# Designing a minibinder against a Streptomyces anti-sigma factor antagonist

A phenylalanine, set in a loop among acidic neighbours, is the lone aromatic residue of the binding site on this target, an anti-sigma factor antagonist from an unclassified Streptomyces. The binder is a helical protein of 93 residues. Nothing here is measured in an experiment; structures and binding effects are both computed.

Target sequence: MRRSVATIEVDEDERGPWTVFRVQGELDLVTSPRIRRRVHAAVAGGRHDLVMDLSGVRFCDSSGVGVLVASRRLLRSCGGRLRLILPEAGEGHVARVLAALGVQRLFEVYEDVDGALAGPSH

Starting binder: MDYADYLTEEEIREYRRKAREEGDPAAALRLRAMALERIEPPEEDLEEVREQFRHDLRVVDIDREKARELAERMERADPEEARRILLEAARLV

In the starting model, the binder's first helix lies against the target loops carrying that phenylalanine, F59, along with D28, L29 and V30. Its second helix also meets target L29, while its third runs past target S62, V69 and R73. All mutations are in the binder, and each variant is built from the best design so far and compared with it.

1. Does D2W/A28N gain or lose affinity for the target? Binder D2, in a loop, rests on target P33 and forms a salt bridge with target R37, while A28 in helix 2 grazes target L29, D61, S62 and S63. The variant loses a great deal of predicted affinity. No reliable binding arrangement emerges, so the cause is uncertain: tryptophan gives up a charge pair, and asparagine may crowd the alanine's space.

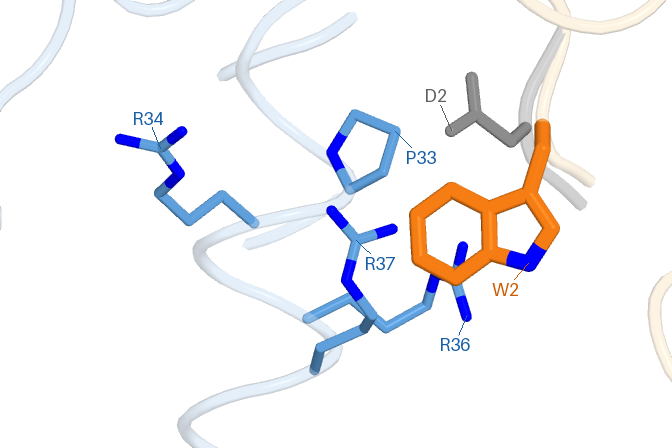
D2W is shown near target P33, R36 and R37, with the old side chain gray, the new one orange and target residues blue. The close-ups each come from a single predicted structure, whose polar contacts are dashed; only those that persist from model to model count as bonds in the text.

2. Would you keep I12Y/A19E or drop it? Both positions lie in helix 1, where I12 leans on target V30 and A19 on target F59. Drop it; predicted binding suffers badly. The binder cannot be placed with confidence. Tyrosine may be too bulky, or glutamate may be repelled by the acidic residues around target F59.

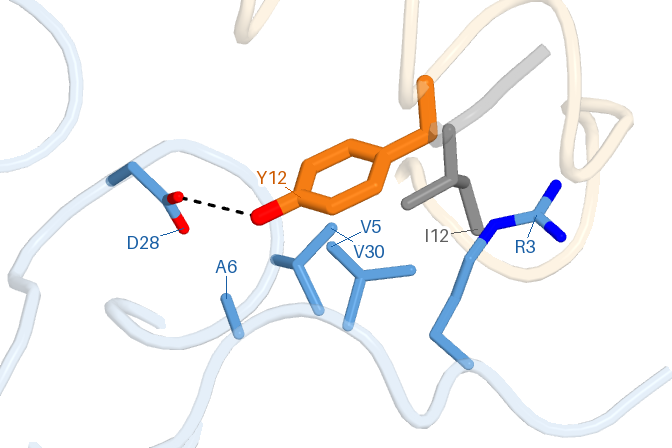
I12Y is shown with target V5, A6, D28 and V30.

3. Would E9D/R20Y/R32N help or hurt the interaction? In helix 1, E9 touches target R3, and R20 lies against target E26 and F59 while pairing with target D28. R32 in helix 2 contacts target L29 and hydrogen-bonds to target S63. The set is predicted to hurt severely. With three side chains changed and no trustworthy model of the complex, the blame cannot be assigned.

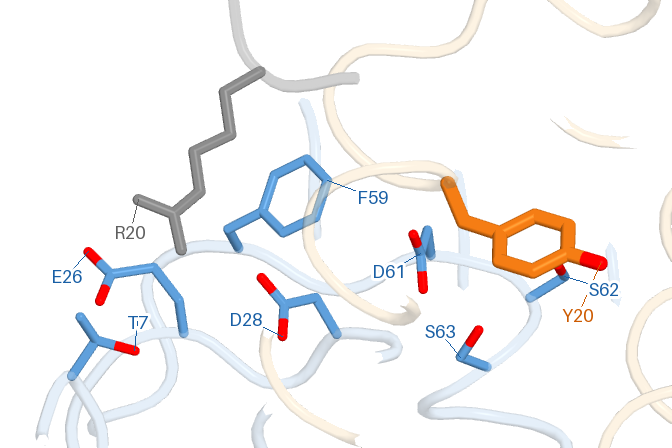
R20Y appears beside target E26, D28 and F59.

4. Would R20A/R58N outcompete the best design so far? Binder R20 makes the salt bridge to target D28, and binder R58 in helix 3 hydrogen-bonds to the backbone of target L101. No, it is expected to lose by a wide margin. Its placement is uncertain, but both replacements are shorter and uncharged, and may fail to reach the arginines' partners.

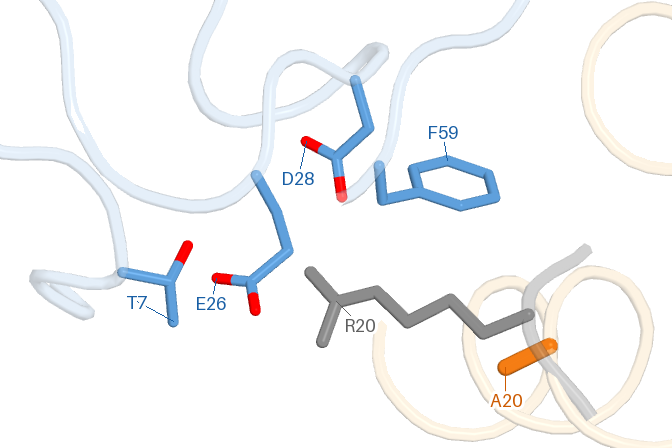
R20A is drawn with target T7, E26, D28 and F59.

5. Does the binder bind better with L7F/E9F/A19M? Loop residue L7 brushes target R3 and L29, while E9 and A19 in helix 1 sit against target R3 and F59 respectively. No, computed binding is far worse. No dependable pose is found, and any of these larger hydrophobic side chains could keep helix 1 from seating.

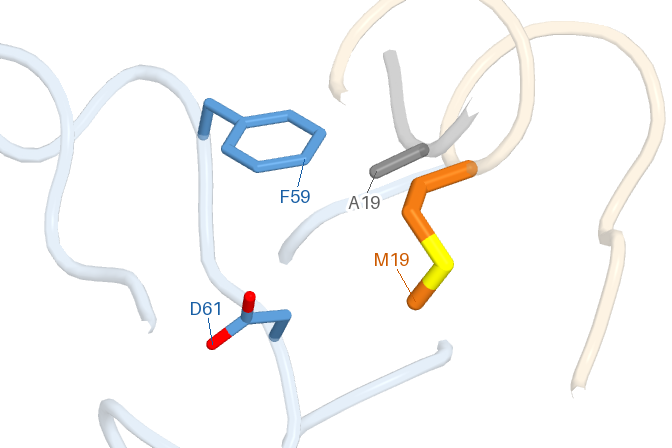
A19M is shown next to target F59 and D61.

6. Would you expect Y15N/R16H/E47Y to destabilise the complex? Y15 in helix 1 lies on target D28 and L29, hydrogen-bonding to the target's L29 backbone and to its D61. Neighbouring R16 pairs with target D28 and touches target V30, and E47 in helix 3 meets target R73. Yes, the complex is predicted to be much less stable. The new geometry is unresolved, though disturbing two adjacent polar anchors is a plausible cause.

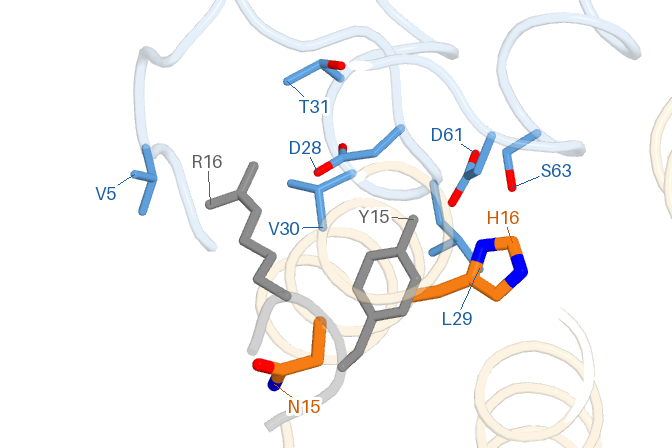
Y15N and R16H are shown among target D28, L29, V30 and D61.

7. Tell me whether D5Y/R20N gains or loses affinity. Loop residue D5 only skims target M1 and R2, whereas R20 contacts target E26, D28 and F59. Predicted affinity falls sharply. The model gives no firm placement; as with alanine, a short side chain at position 20 may leave this patch uncovered, although D5Y could contribute.

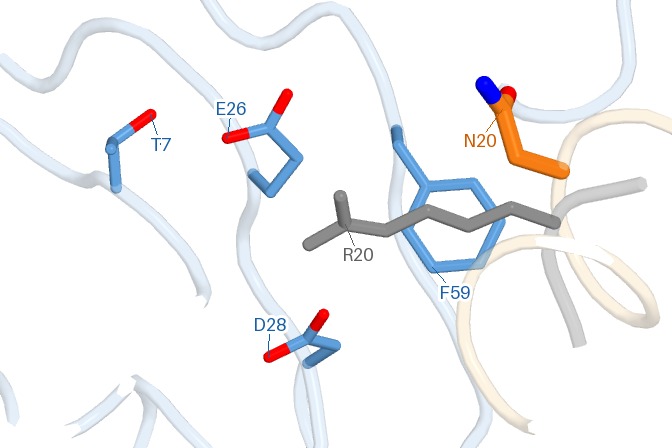
R20N appears with target E26, D28 and F59.

8. Would you keep E51R/D56N or drop it? Both sit in helix 3, with E51 against target V69 and D56 hydrogen-bonded to target S62. Drop it; modelled binding suffers greatly. The new contacts cannot be read reliably. Arginine may be repelled by nearby target R73, and a neutral amide generally accepts a serine's hydrogen bond less strongly than a carboxylate does.

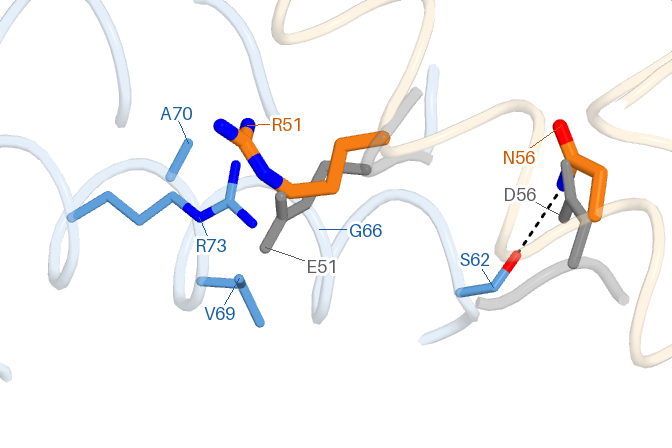
E51R and D56N are drawn with target S62, V69 and R73.

9. Would I12M/A28I/E48I help or hurt? Binder I12 touches target V30, A28 lies at the fringe of target L29 and D61 to S63, and E48 in helix 3 forms a salt bridge with target R36. It hurts predicted binding heavily. No convincing complex results. Isoleucine cannot keep the salt bridge at position 48 and may be too large at 28, but neither effect is isolated.

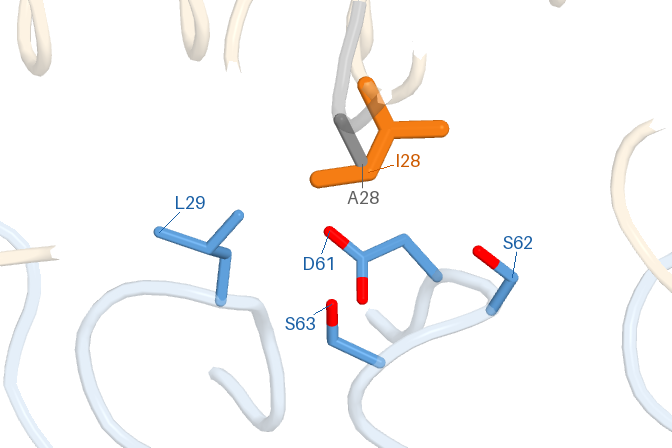
A28I is shown near target L29, D61, S62 and S63.

10. Would D2N/Y15F/E51L outcompete the best design so far? Binder D2 pairs with target R37, Y15 hydrogen-bonds to target L29 and D61, and E51 rests on target V69. No, it is predicted to lose. The binder shifts: N2 stays on target P33 and hydrogen-bonds to target R36, F15 only grazes target D61, and L51 moves onto target L101. Binder E44 and E47 find new contacts, including a salt bridge from E47 to target R72, but binder R58 loses its bond to target L101. The removed polar groups may have helped hold the original alignment.

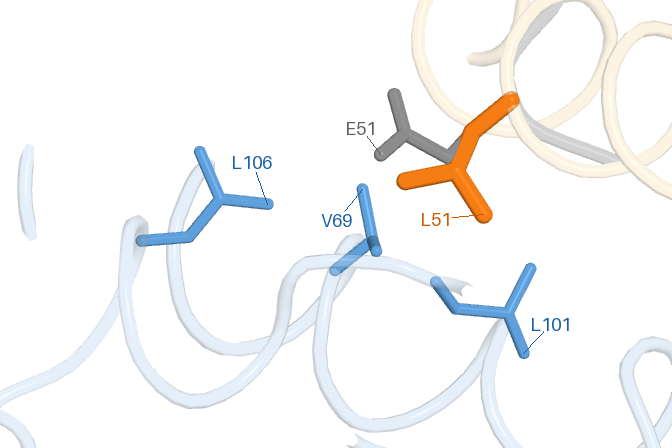
E51L is shown with target V69, L101 and L106.

11. Does the binder bind better with Y15A/A28H/L31K? All three positions border target L29: Y15 and helix 2 residue L31 press against it, and A28 touches it lightly. No, predicted binding is much worse. The pose is unreliable, but removing a ring, enlarging an alanine and adding a charge could each spoil the fit around that leucine.

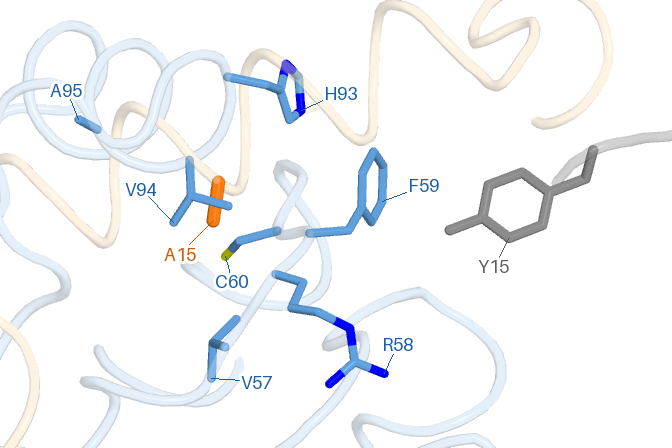
Y15A is drawn with target residues including F59, C60, H93 and V94.

12. Would you expect R20Y alone to destabilise the complex? The arginine stretches from helix 1 along target E26 and F59 and forms its salt bridge with target D28. No, the complex is predicted to be more stable, and this becomes the best design so far. Y20 lies against target A6, E26, D28 and F59 and hydrogen-bonds to that aspartate, although binder D2 slips off target P33. The ring probably offers broader packing while its hydroxyl preserves a polar link. The loss in variant 3 therefore seems to involve E9D, R32N or their combination with R20Y.

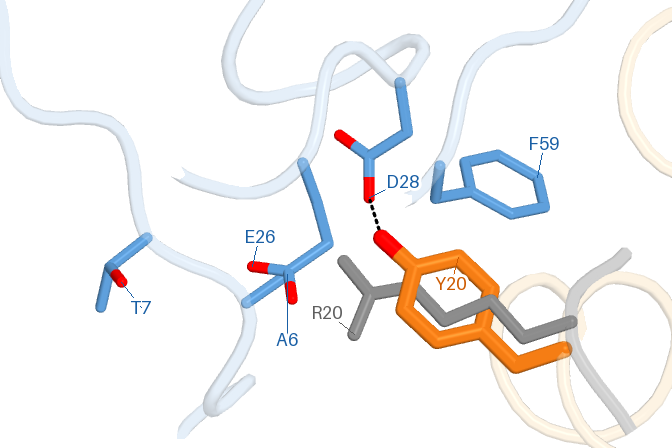
R20Y is shown among target A6, E26, D28 and F59.

13. Does M34R/L87E gain or lose affinity? Neither M34 in helix 2 nor L87 in helix 5 has a lasting contact with the target. It gains predicted affinity, and both mutations are carried forward with Y20. The new residues make no steady target contact either, so the interface does not explain the result. An effect on the binder's own fold is possible.

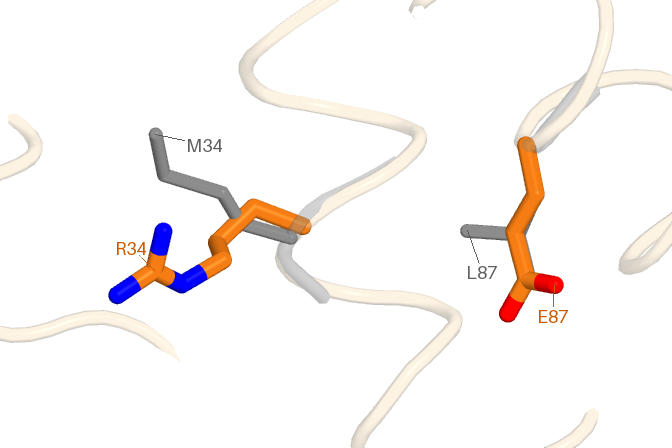
M34R and L87E are shown, with no target residue near enough to draw.

14. Would you keep Y15F alone or drop it? The tyrosine lies on target D28 and L29, with hydrogen bonds to the target's L29 backbone and D61. Drop it; predicted binding suffers severely. F15 still reaches the loop, touching target D28 and V30, but both hydrogen bonds are gone. Since only a hydroxyl is removed, those bonds are probably central, which also fits the losses in variants 6, 10 and 11.

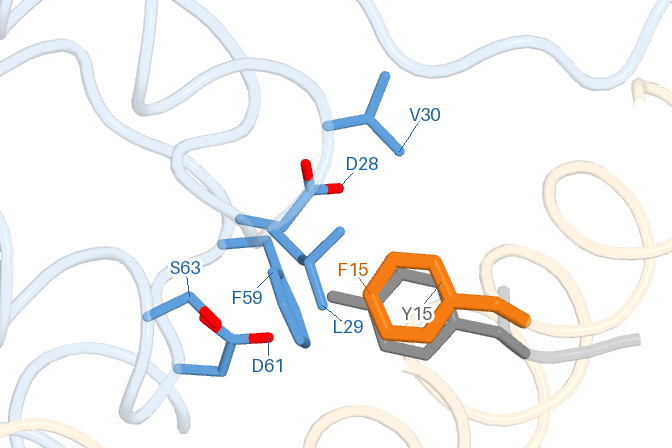
Y15F appears with target D28, L29, V30 and D61.

15. Would Y3L/R13Q/D56E help or hurt? Loop residue Y3 sits on target L29, R13 in helix 1 touches target S4, and D56 hydrogen-bonds to target S62. The set is predicted to help, and all three mutations are kept. L3 and Q13 make only faint contact, while E56 retains the bond to target S62 and also nestles against it, as does binder Q52. Binder H55 leaves target V65 for target V103 and a hydrogen bond to the target's L101 backbone, and binder R32 loses its bond to target S63. The longer acid may let helix 3 settle better, though no single mutation can be credited.

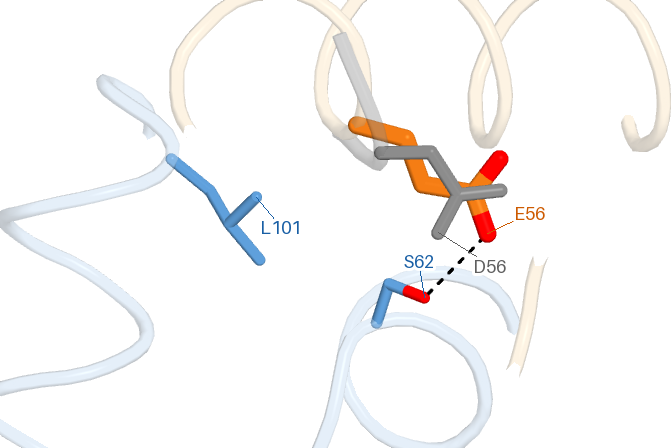
D56E is shown with target S62 and L101.

16. Would A19L/E51L outcompete the best design so far? At this point A19 lightly touches target F59 and D61, and E51 rests on target V69 while forming a salt bridge with target R73. No, it is expected to fall far behind. L19 presses on target F59 and D61, and L51 keeps target V69 but forfeits the salt bridge. Binder A4 and I12 also leave target V30, and H55 loses its backbone bond. Extra bulk at 19 may displace helix 1, and the missing charge at 51 may loosen helix 3.

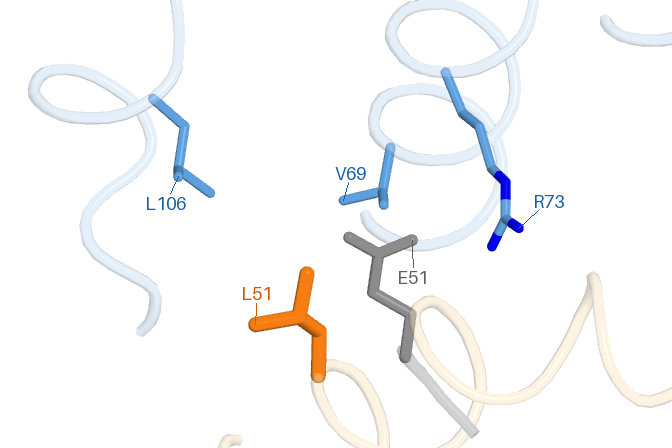
E51L is drawn beside target V69, R73 and L106.

The best design overall is variant 15, which carries Y3L/R13Q/R20Y/M34R/D56E/L87E. It is predicted to bind far better than the starting design, and its interface is modelled with confidence.

Final binder: MDLADYLTEEEIQEYRRKAYEEGDPAAALRLRARALERIEPPEEDLEEVREQFRHELRVVDIDREKARELAERMERADPEEARRILEEAARLV

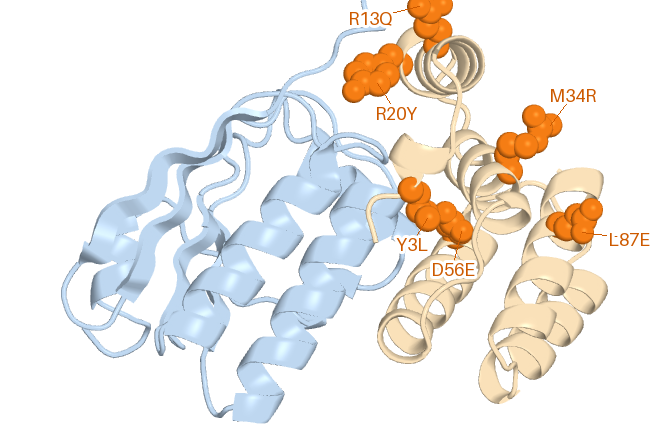
The final complex is shown with the target pale blue, the binder pale orange and the side chains that differ from the start as orange spheres.

Against the target's loops, the predictions favor two binder tyrosines that combine packing with hydrogen bonding, and single mutations support both. Y15 needs its hydroxyl for the target's L29 backbone and D61, while Y20 suits target E26, D28 and F59 better than arginine does. Around them, binder R16 pairs with target D28, and the nonpolar A4, I12 and L31 cover target V30 and L29.

Along helix 3, the favored design offers acids: E48 for target R36, E47 and E51 for target R73, and E56 for target S62. Binder H55 and R58 hydrogen-bond to the backbone of target L101, with binder V59 packed alongside. Evidence here is less direct, since mutations in this helix always come with others.

The predictions argue most clearly against removing the Y15 hydroxyl. More tentatively, they disfavor enlarging binder A19 or A28, replacing I12, putting a short side chain at position 20, and removing the negative charge at positions 2, 48, 51 or 56.